Engineer: The target is an anti-sigma factor antagonist from Streptomycetaceae, possibly a single domain of it. The site is a patch of helices and adjoining loops, and the binder is a 63-residue minibinder.

Target sequence: MTVKVTSRSEGDTTVIALDGEINSTTSGGLQAQLLPFIRQGAEVLVDLTRVSYVSSAGLRTLLIVHRRAQQVDARITLVGLSEEVTFVMSATGFLDFFRIGEDVDSELERAAR

Starting binder: MKVSKKKKKIIEKLVKEYKELRENGYDPFEEGSPQHKLYKYFEENGDEDAFDFLYQKLLEAFQ

Co-folded model of the target and the binder:
């Protein structure tokens, strides 16, 4: 089982789309693919629209990426959370650690202001 | 590796406290909350088994 990672630039913002499950099998590879995008002052949107599941290992990976962003003054926004993923993040207290947006288009409009 | 009995008791107490706060309409996610402190501790110390235990107990509390 893999998680597919694609990226694109939208102005000064990098949009990273994830497709699949973020679990113990995929999280290490995901970490390695995400961290290079978290550079000094970066603006990153992580699109979870196609993410069906996030395990504890997945949450740990997202926390590691979050801490990197804070260290380099980068901003990460998670968008497109499904009802199931939102529940998991809410129940575990994970929402307190991240900036959450509705979707890519809405966040890109905010960034253009 | 397994979570020590001491750590399990600490985590279970914090999960119960979190559930009670959540059920009474308090915001358990603000900085300084019991579970926020525990996530930070486990993440900083790399204790994946304790993190996994906390995760499972939190999910169980709200199923």
């Amino acid at each position: 089982m893999t998680v597919k990672v694609t990226s694109r630039s939208e102005g000064d913002t990098t949009v990273i789309a994830l497709d699949g499950e973020i679990n113990s099998t995929t999280s290490g590879g995901l970490q390695a693919q995400l961290l290079p995008f978290i550079r000094q002052g970066a603006e990153v949107l992580v699109d979870l629209t196609r993410v069906s599941y996030v395990s504890s290992a997945g949450l740990r990976t997202l926390l590691i990426v979050h801490r990197r962003a804070q260290q380099v003054d980068a901003r990460i926004t998670l968008v497109g959370l499904s009802e199931e993923v939102t529940f998991v993040m809410s129940a575990t207290g994970f929402l307190d650690f991240f900036r959450i947006g509705e979707d890519v288009d809405s966040e890109l409009e905010r960034a253009a202001r | 590796m397994k979570v020590s009995k001491k750590k399990k008791k600490i985590i279970e107490k914090l999960v119960k406290e979190y559930k009670e706060l959540r059920e009474n309409g308090y915001d358990p996610f603000e900085e300084g909350s019991p579970q926020h402190k525990l996530y930070k501790y486990f993440e900083e110390n790399g204790d994946e088994d304790a993190f996994d235990f906390l995760y499972q107990k939190l999910l169980e509390a709200f199923q």

Analyst: Every structure and outcome here is computed, not measured. At the start, binder helix 3 lies against target S56, L59, R60, V88 and T92, while helix 2 reaches target L63, R67 and F97.

Engineer: What does P28→S/E30→I/F42→Y do to the binder?

Analyst: It ranks better and becomes the parent sequence. In helix 2, Y42 rests against target R60, where F42 had no stable partner. In the loop, S28 grazes target D96, as E30 used to. Binder Y55 gains a hydrogen bond to target Y53, and binder L59 leaves target T92. No change can be credited alone.

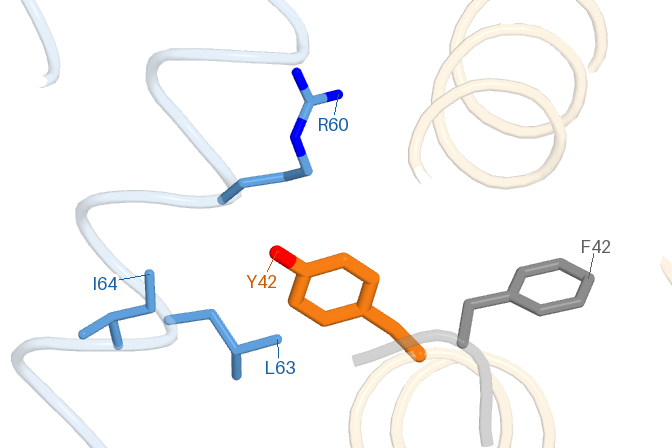
F42→Y, with the old side chain gray, the new one orange, and target R60, L63 and I64 blue. The close-ups each come from a single predicted structure, whose polar contacts are dashed; some don't hold up in repeat predictions, and the text doesn't count them.

Engineer: And F29→Y/F51→L/L59→G?

Analyst: It ranks far worse, with no reliable pose. Loop residue F29 touched target F97. In helix 3, F51 covered target S56, L59, R60 and F94, and binder L59 met target F87 and V88. Shrinking both probably removes hydrophobic packing.

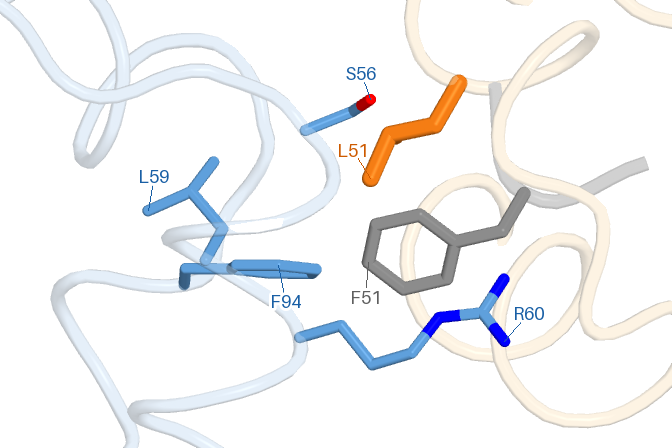
F51→L beside target S56, L59, R60 and F94.

Engineer: What about L38→M/F51→L/Y55→L?

Analyst: Predicted affinity is lower, and the binder's placement is uncertain. L38 in helix 2 had no lasting contact, but Y55 in helix 3 hydrogen-bonded to target Y53 and the V54 backbone. Leucine cannot make those bonds.

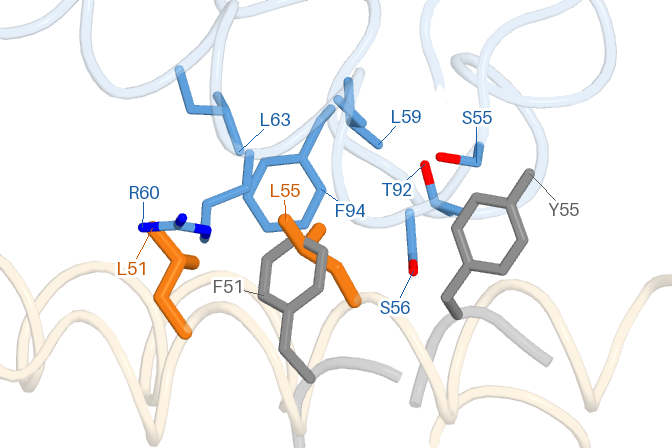
Y55→L/F51→L near target S56, L59, R60 and T92.

Engineer: How does Q35→F/Y39→D fare?

Analyst: It scores far below the parent sequence, without a dependable pose. In helix 2, Q35 only brushed target G93, while Y39 bonded to the target's T92 backbone and lay against its F94 and F97. Aspartate probably suits those rings poorly.

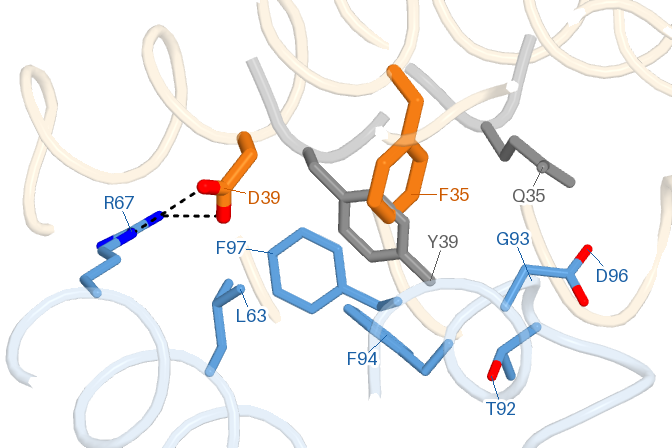
Y39→D/Q35→F near target T92, G93, F94 and F97.

Engineer: And D27→L/Q35→E/Y55→I?

Analyst: This is predicted to weaken binding greatly, leaving the new contacts unclear. Loop residue D27 merely skimmed target D96, whereas Y55 nestled among target S55, S56, L59, V88 and T92. Isoleucine's shorter reach is the likelier problem.

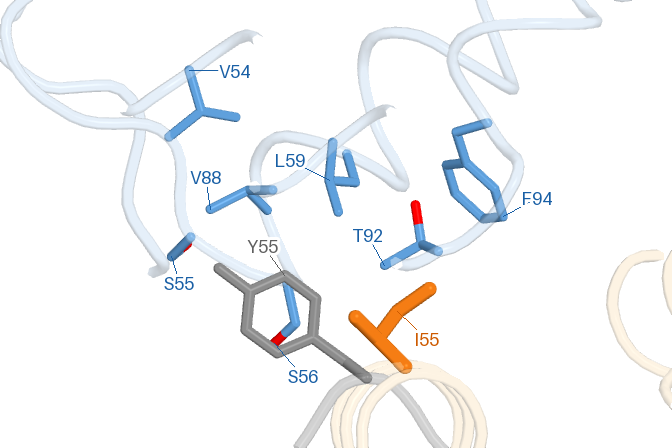
Y55→I among target V54, L59, V88 and T92.

Engineer: What happens with D27→N/F51→H/Y55→N?

Analyst: The candidate ranks far worse and cannot be placed reliably. Both binder rings leaned on target L59, and smaller, more polar replacements probably cover that leucine poorly.

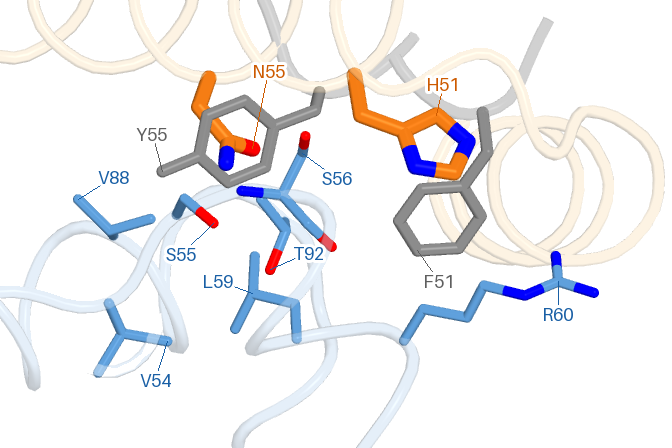
Y55→N/F51→H near target S56, L59 and R60.

Engineer: And Q35→H/D52→Q/L59→H?

Analyst: Predicted affinity is much lower, with no trustworthy pose. D52 in helix 3 hydrogen-bonded to target S56 and formed a salt bridge with target R60. Glutamine lacks that charge, and histidine may suit target F87 and V88 less than leucine does.

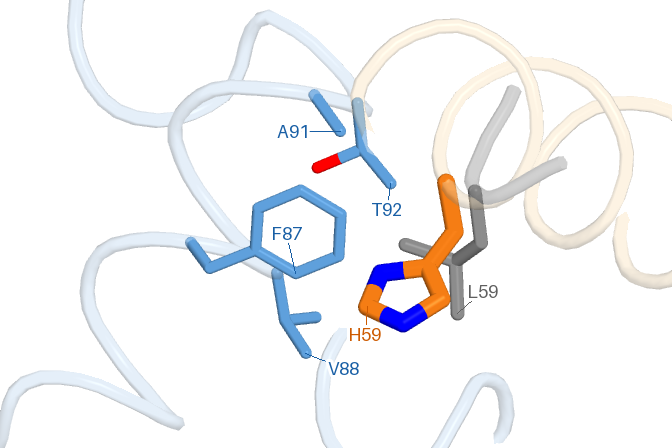
L59→H laid onto the earlier pose, near target F87 and V88.

Engineer: How about D27→F/Q35→E/Y39→E?

Analyst: It is predicted to be very harmful, and the pose is unresolved. Glutamate replaces the ring that met target F94 and F97, and added negative charge might also repel target D96.

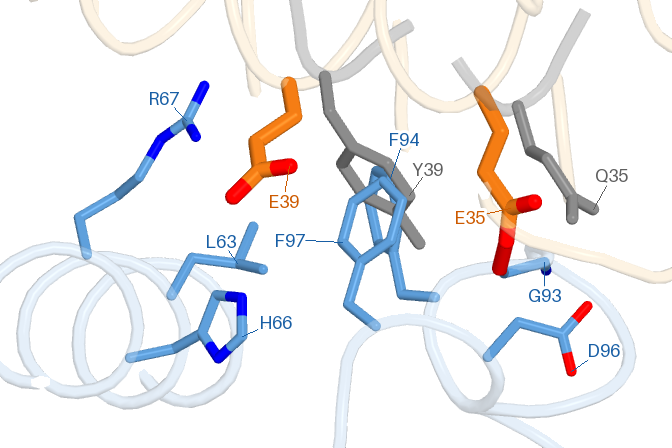
Y39→E/Q35→E near target F94, D96 and F97.

Engineer: What does S28→R/F51→D give?

Analyst: It scores far below the parent sequence, with no clear placement. S28 lay near target D96 and F51 against target R60, so the new charges look complementary. However, F51 also covered target L59 and F94, where burying aspartate is probably costly.

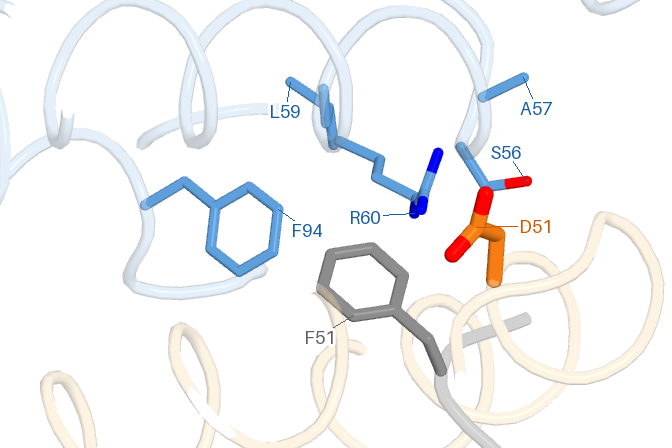
F51→D beside target L59, R60 and F94.

Engineer: And Y39→S/F51→A/L59→K?

Analyst: It ranks far worse, and no convincing complex emerges. Two rings that met target F94 disappear, and lysine replaces the leucine facing target F87 and V88. Both helices probably lose packing.

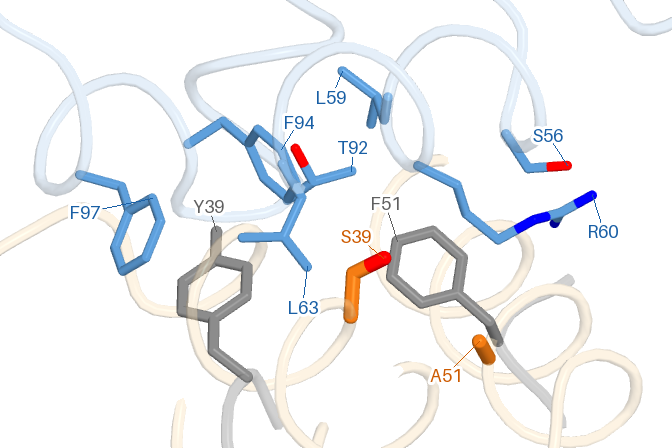
Y39→S/F51→A laid onto the earlier pose, near target L59, F94 and F97.

Engineer: What about Y42→R/L59→Q?

Analyst: It is predicted to weaken binding. The pose shifts: R42 trades target R60 for F94 and a bond to the T92 backbone, while Q59 trades target F87 and V88 for hydrogen bonds to Y53 and E84. Helix 1 gains packing, but binder R22 and Y39 lose their bonds to target S90 and T92, respectively. The gains apparently fail to compensate.

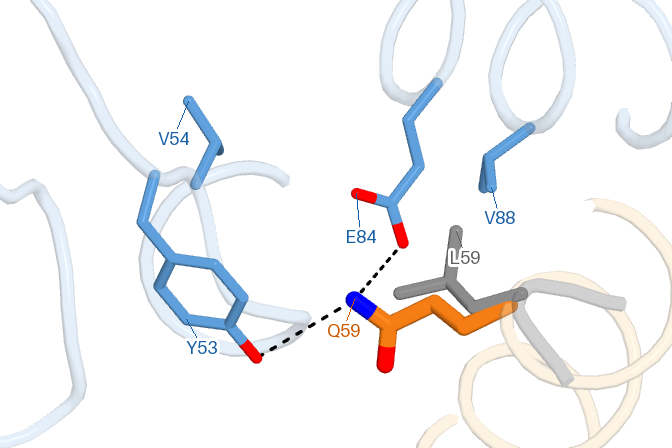
L59→Q near target Y53 and E84, with the old binder laid onto the new pose.

Engineer: And D27→E/Y39→Q/Y55→Q?

Analyst: Predicted affinity is far lower, and the arrangement is uncertain. Both tyrosines combined ring packing with bonds to the target backbone. Glutamine can hydrogen-bond, but probably cannot replace their broad surfaces.

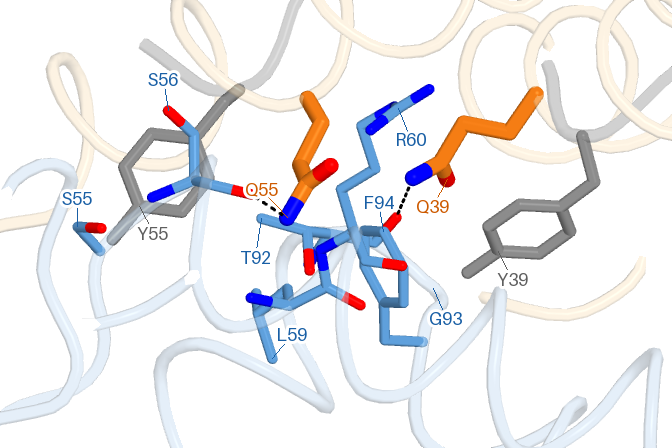
Y55→Q/Y39→Q near target S56, L59, T92 and F94.

Engineer: How does Y18→M/S28→H/F29→L compare?

Analyst: It ranks worse, without a reliable pose. Y18 in helix 1 only grazed target S90, A91 and G93, S28 brushed target D96, and F29 met target F97. These modest contacts don't identify a cause.

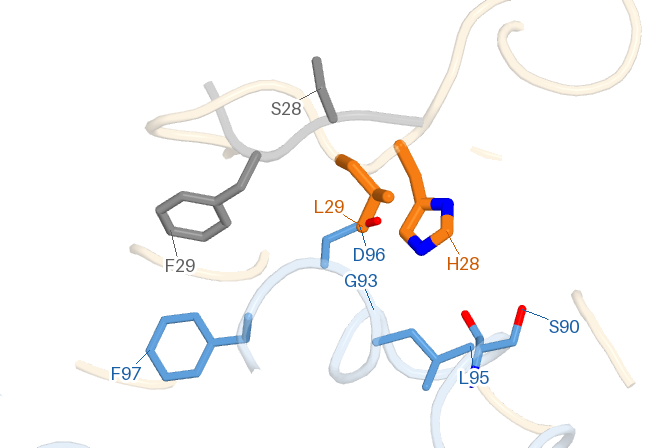
F29→L/S28→H laid onto the earlier pose, near target D96 and F97.

Engineer: And E48→Y/L58→V, both in helix 3?

Analyst: It scores below the parent sequence. Y48 still meets target R60, though without a complementary charge, and V58 keeps target T92 while adding A91. Elsewhere, binder Y39 and Y55 lose bonds to target T92 and Y53, and F51 leaves target F94, suggesting a disturbed fit.

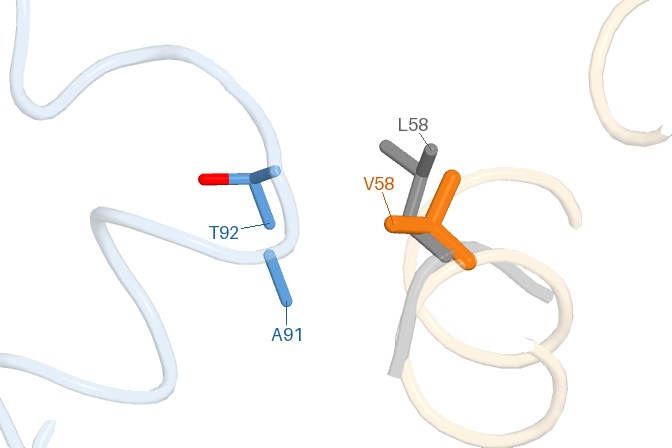
L58→V beside target A91 and T92.

Engineer: What about R22→W/F51→M/Q63→W?

Analyst: It is predicted to be very harmful, with no dependable placement. R22 in helix 1 bonded to both the side chain and backbone of target S90, which tryptophan is unlikely to reproduce. F51's ring also goes, while terminal Q63 only skimmed target F87.

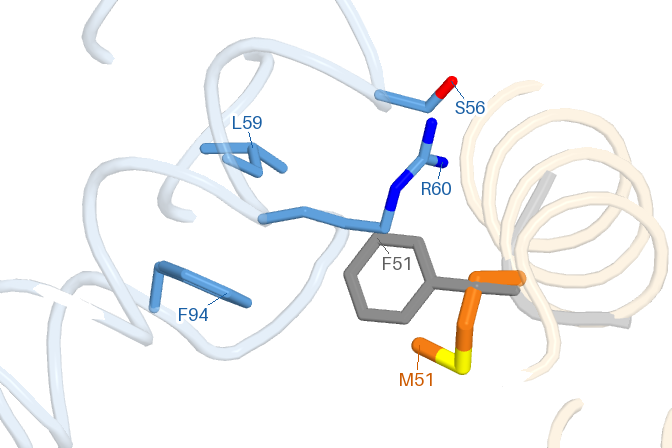
F51→M laid onto the earlier pose, near target L59, R60 and F94.

Engineer: And Y55→Q/L58→F?

Analyst: It ranks far worse, and its contacts are uncertain. Both original residues lay against target T92. Glutamine gives up the tyrosine's broad packing, and phenylalanine may crowd the leucine's space.

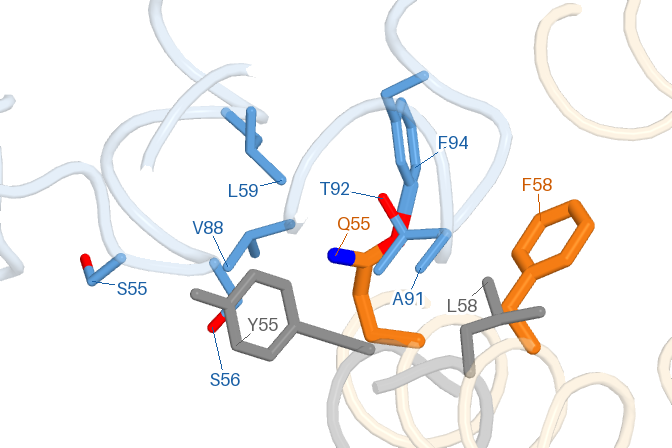
Y55→Q/L58→F near target L59, V88, A91 and T92.

Engineer: How about F29→S/K37→I/N45→E?

Analyst: It ranks far better and becomes the parent sequence. S29 gives up target F97 and just grazes D96, while positions 37 and 45 in helix 2 have no stable contact before or after. Binder Q35 now rests on target G93 and F94, and L38 on target T92, although Y39 loses its backbone bond and both Y39 and F51 leave target F94. A smaller loop residue may let helix 2 settle differently, but that change isn't isolated.

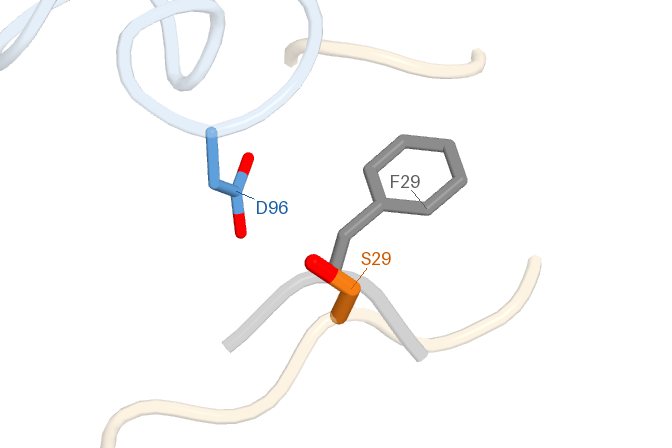
F29→S near target D96, with the old binder laid onto the new pose.

Engineer: And F53→Y/L59→I?

Analyst: It is predicted to strengthen binding, and both changes carry forward. Binder position 53 in helix 3 still has no steady partner. I59 meets target F87 and V88, whereas the parent sequence's leucine reached only F87, so its branched shape may fit better.

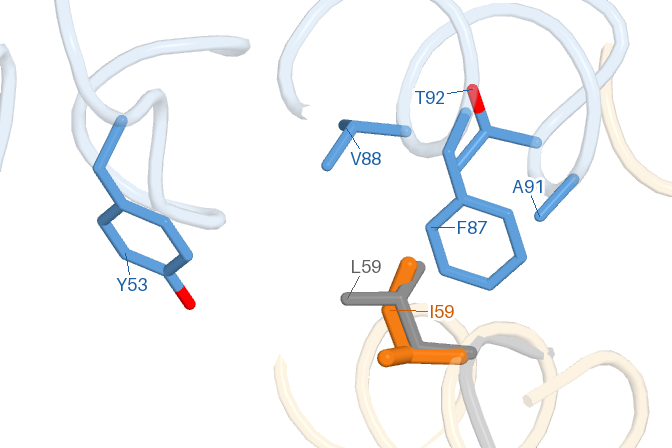
L59→I beside target F87 and V88.

Engineer: What does Y39→W/Y55→V/L58→W do?

Analyst: It scores far below the parent sequence, with no credible pose. Y39 lay against target L63 and F97, and L58 against target T92, where tryptophans may be too bulky. Valine also lacks the hydroxyl that bonded to the target's V54 backbone.

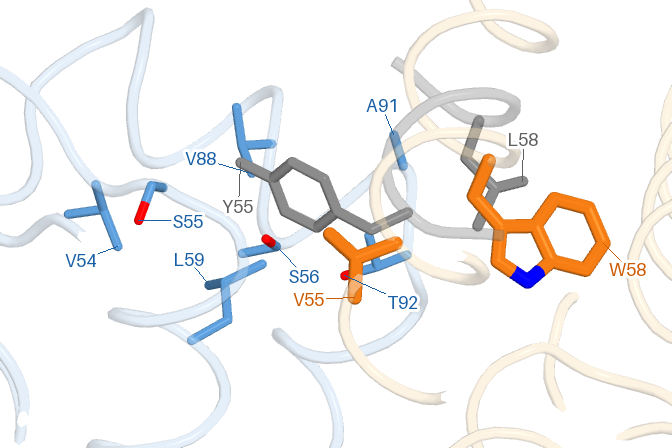
Y55→V/L58→W near target V54, L59, V88 and T92.

Engineer: Which candidate is best overall?

Analyst: The one carrying P28→S/F29→S/E30→I/K37→I/F42→Y/N45→E/F53→Y/L59→I. It ranks far better than the start, and its interface is confidently predicted.

Its sequence: MKVSKKKKKIIEKLVKEYKELRENGYDSSIEGSPQHILYKYYEEEGDEDAFDYLYQKLIEAFQ

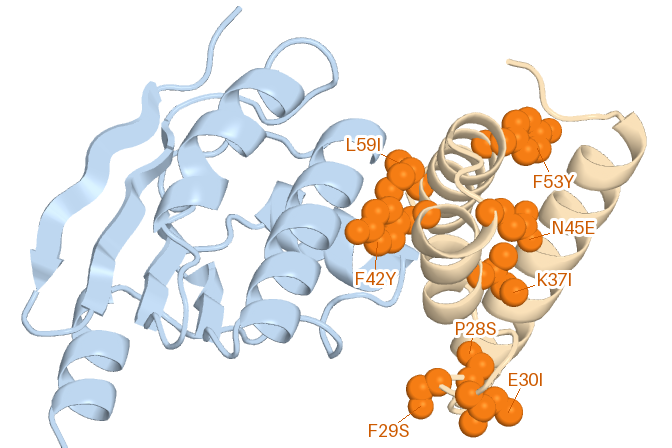
The final complex, with the target pale blue, the binder pale orange and side chains that differ from the start as orange spheres.

Engineer: So what does this target want from a binder?

Analyst: The predictions favor a hydrophobic face on helix 3. Aromatic F51 and Y55 cover target L59, with Y55 bonding to the target's V54 backbone. Aliphatic L58 meets target T92, I59 meets target F87 and V88, and F62 covers target F87 and A91. On helix 2, L38, Y39 and Y42 extend the packing across target F94, F97, L63 and I64.

Around that core, they favor matched polar groups: acidic E48 and D52 for target R60, E43 for target R67, R22 for target S90, and Q35 bonding to target T92, G93 and D96. A small serine at binder position 29 also appears to suit.

They disfavor candidates that shrink or add charge to the rings at binder positions 39, 51 and 55, put glycine or polar residues at 59, or enlarge 58. Because the changes come in groups, each single-position preference remains an inference.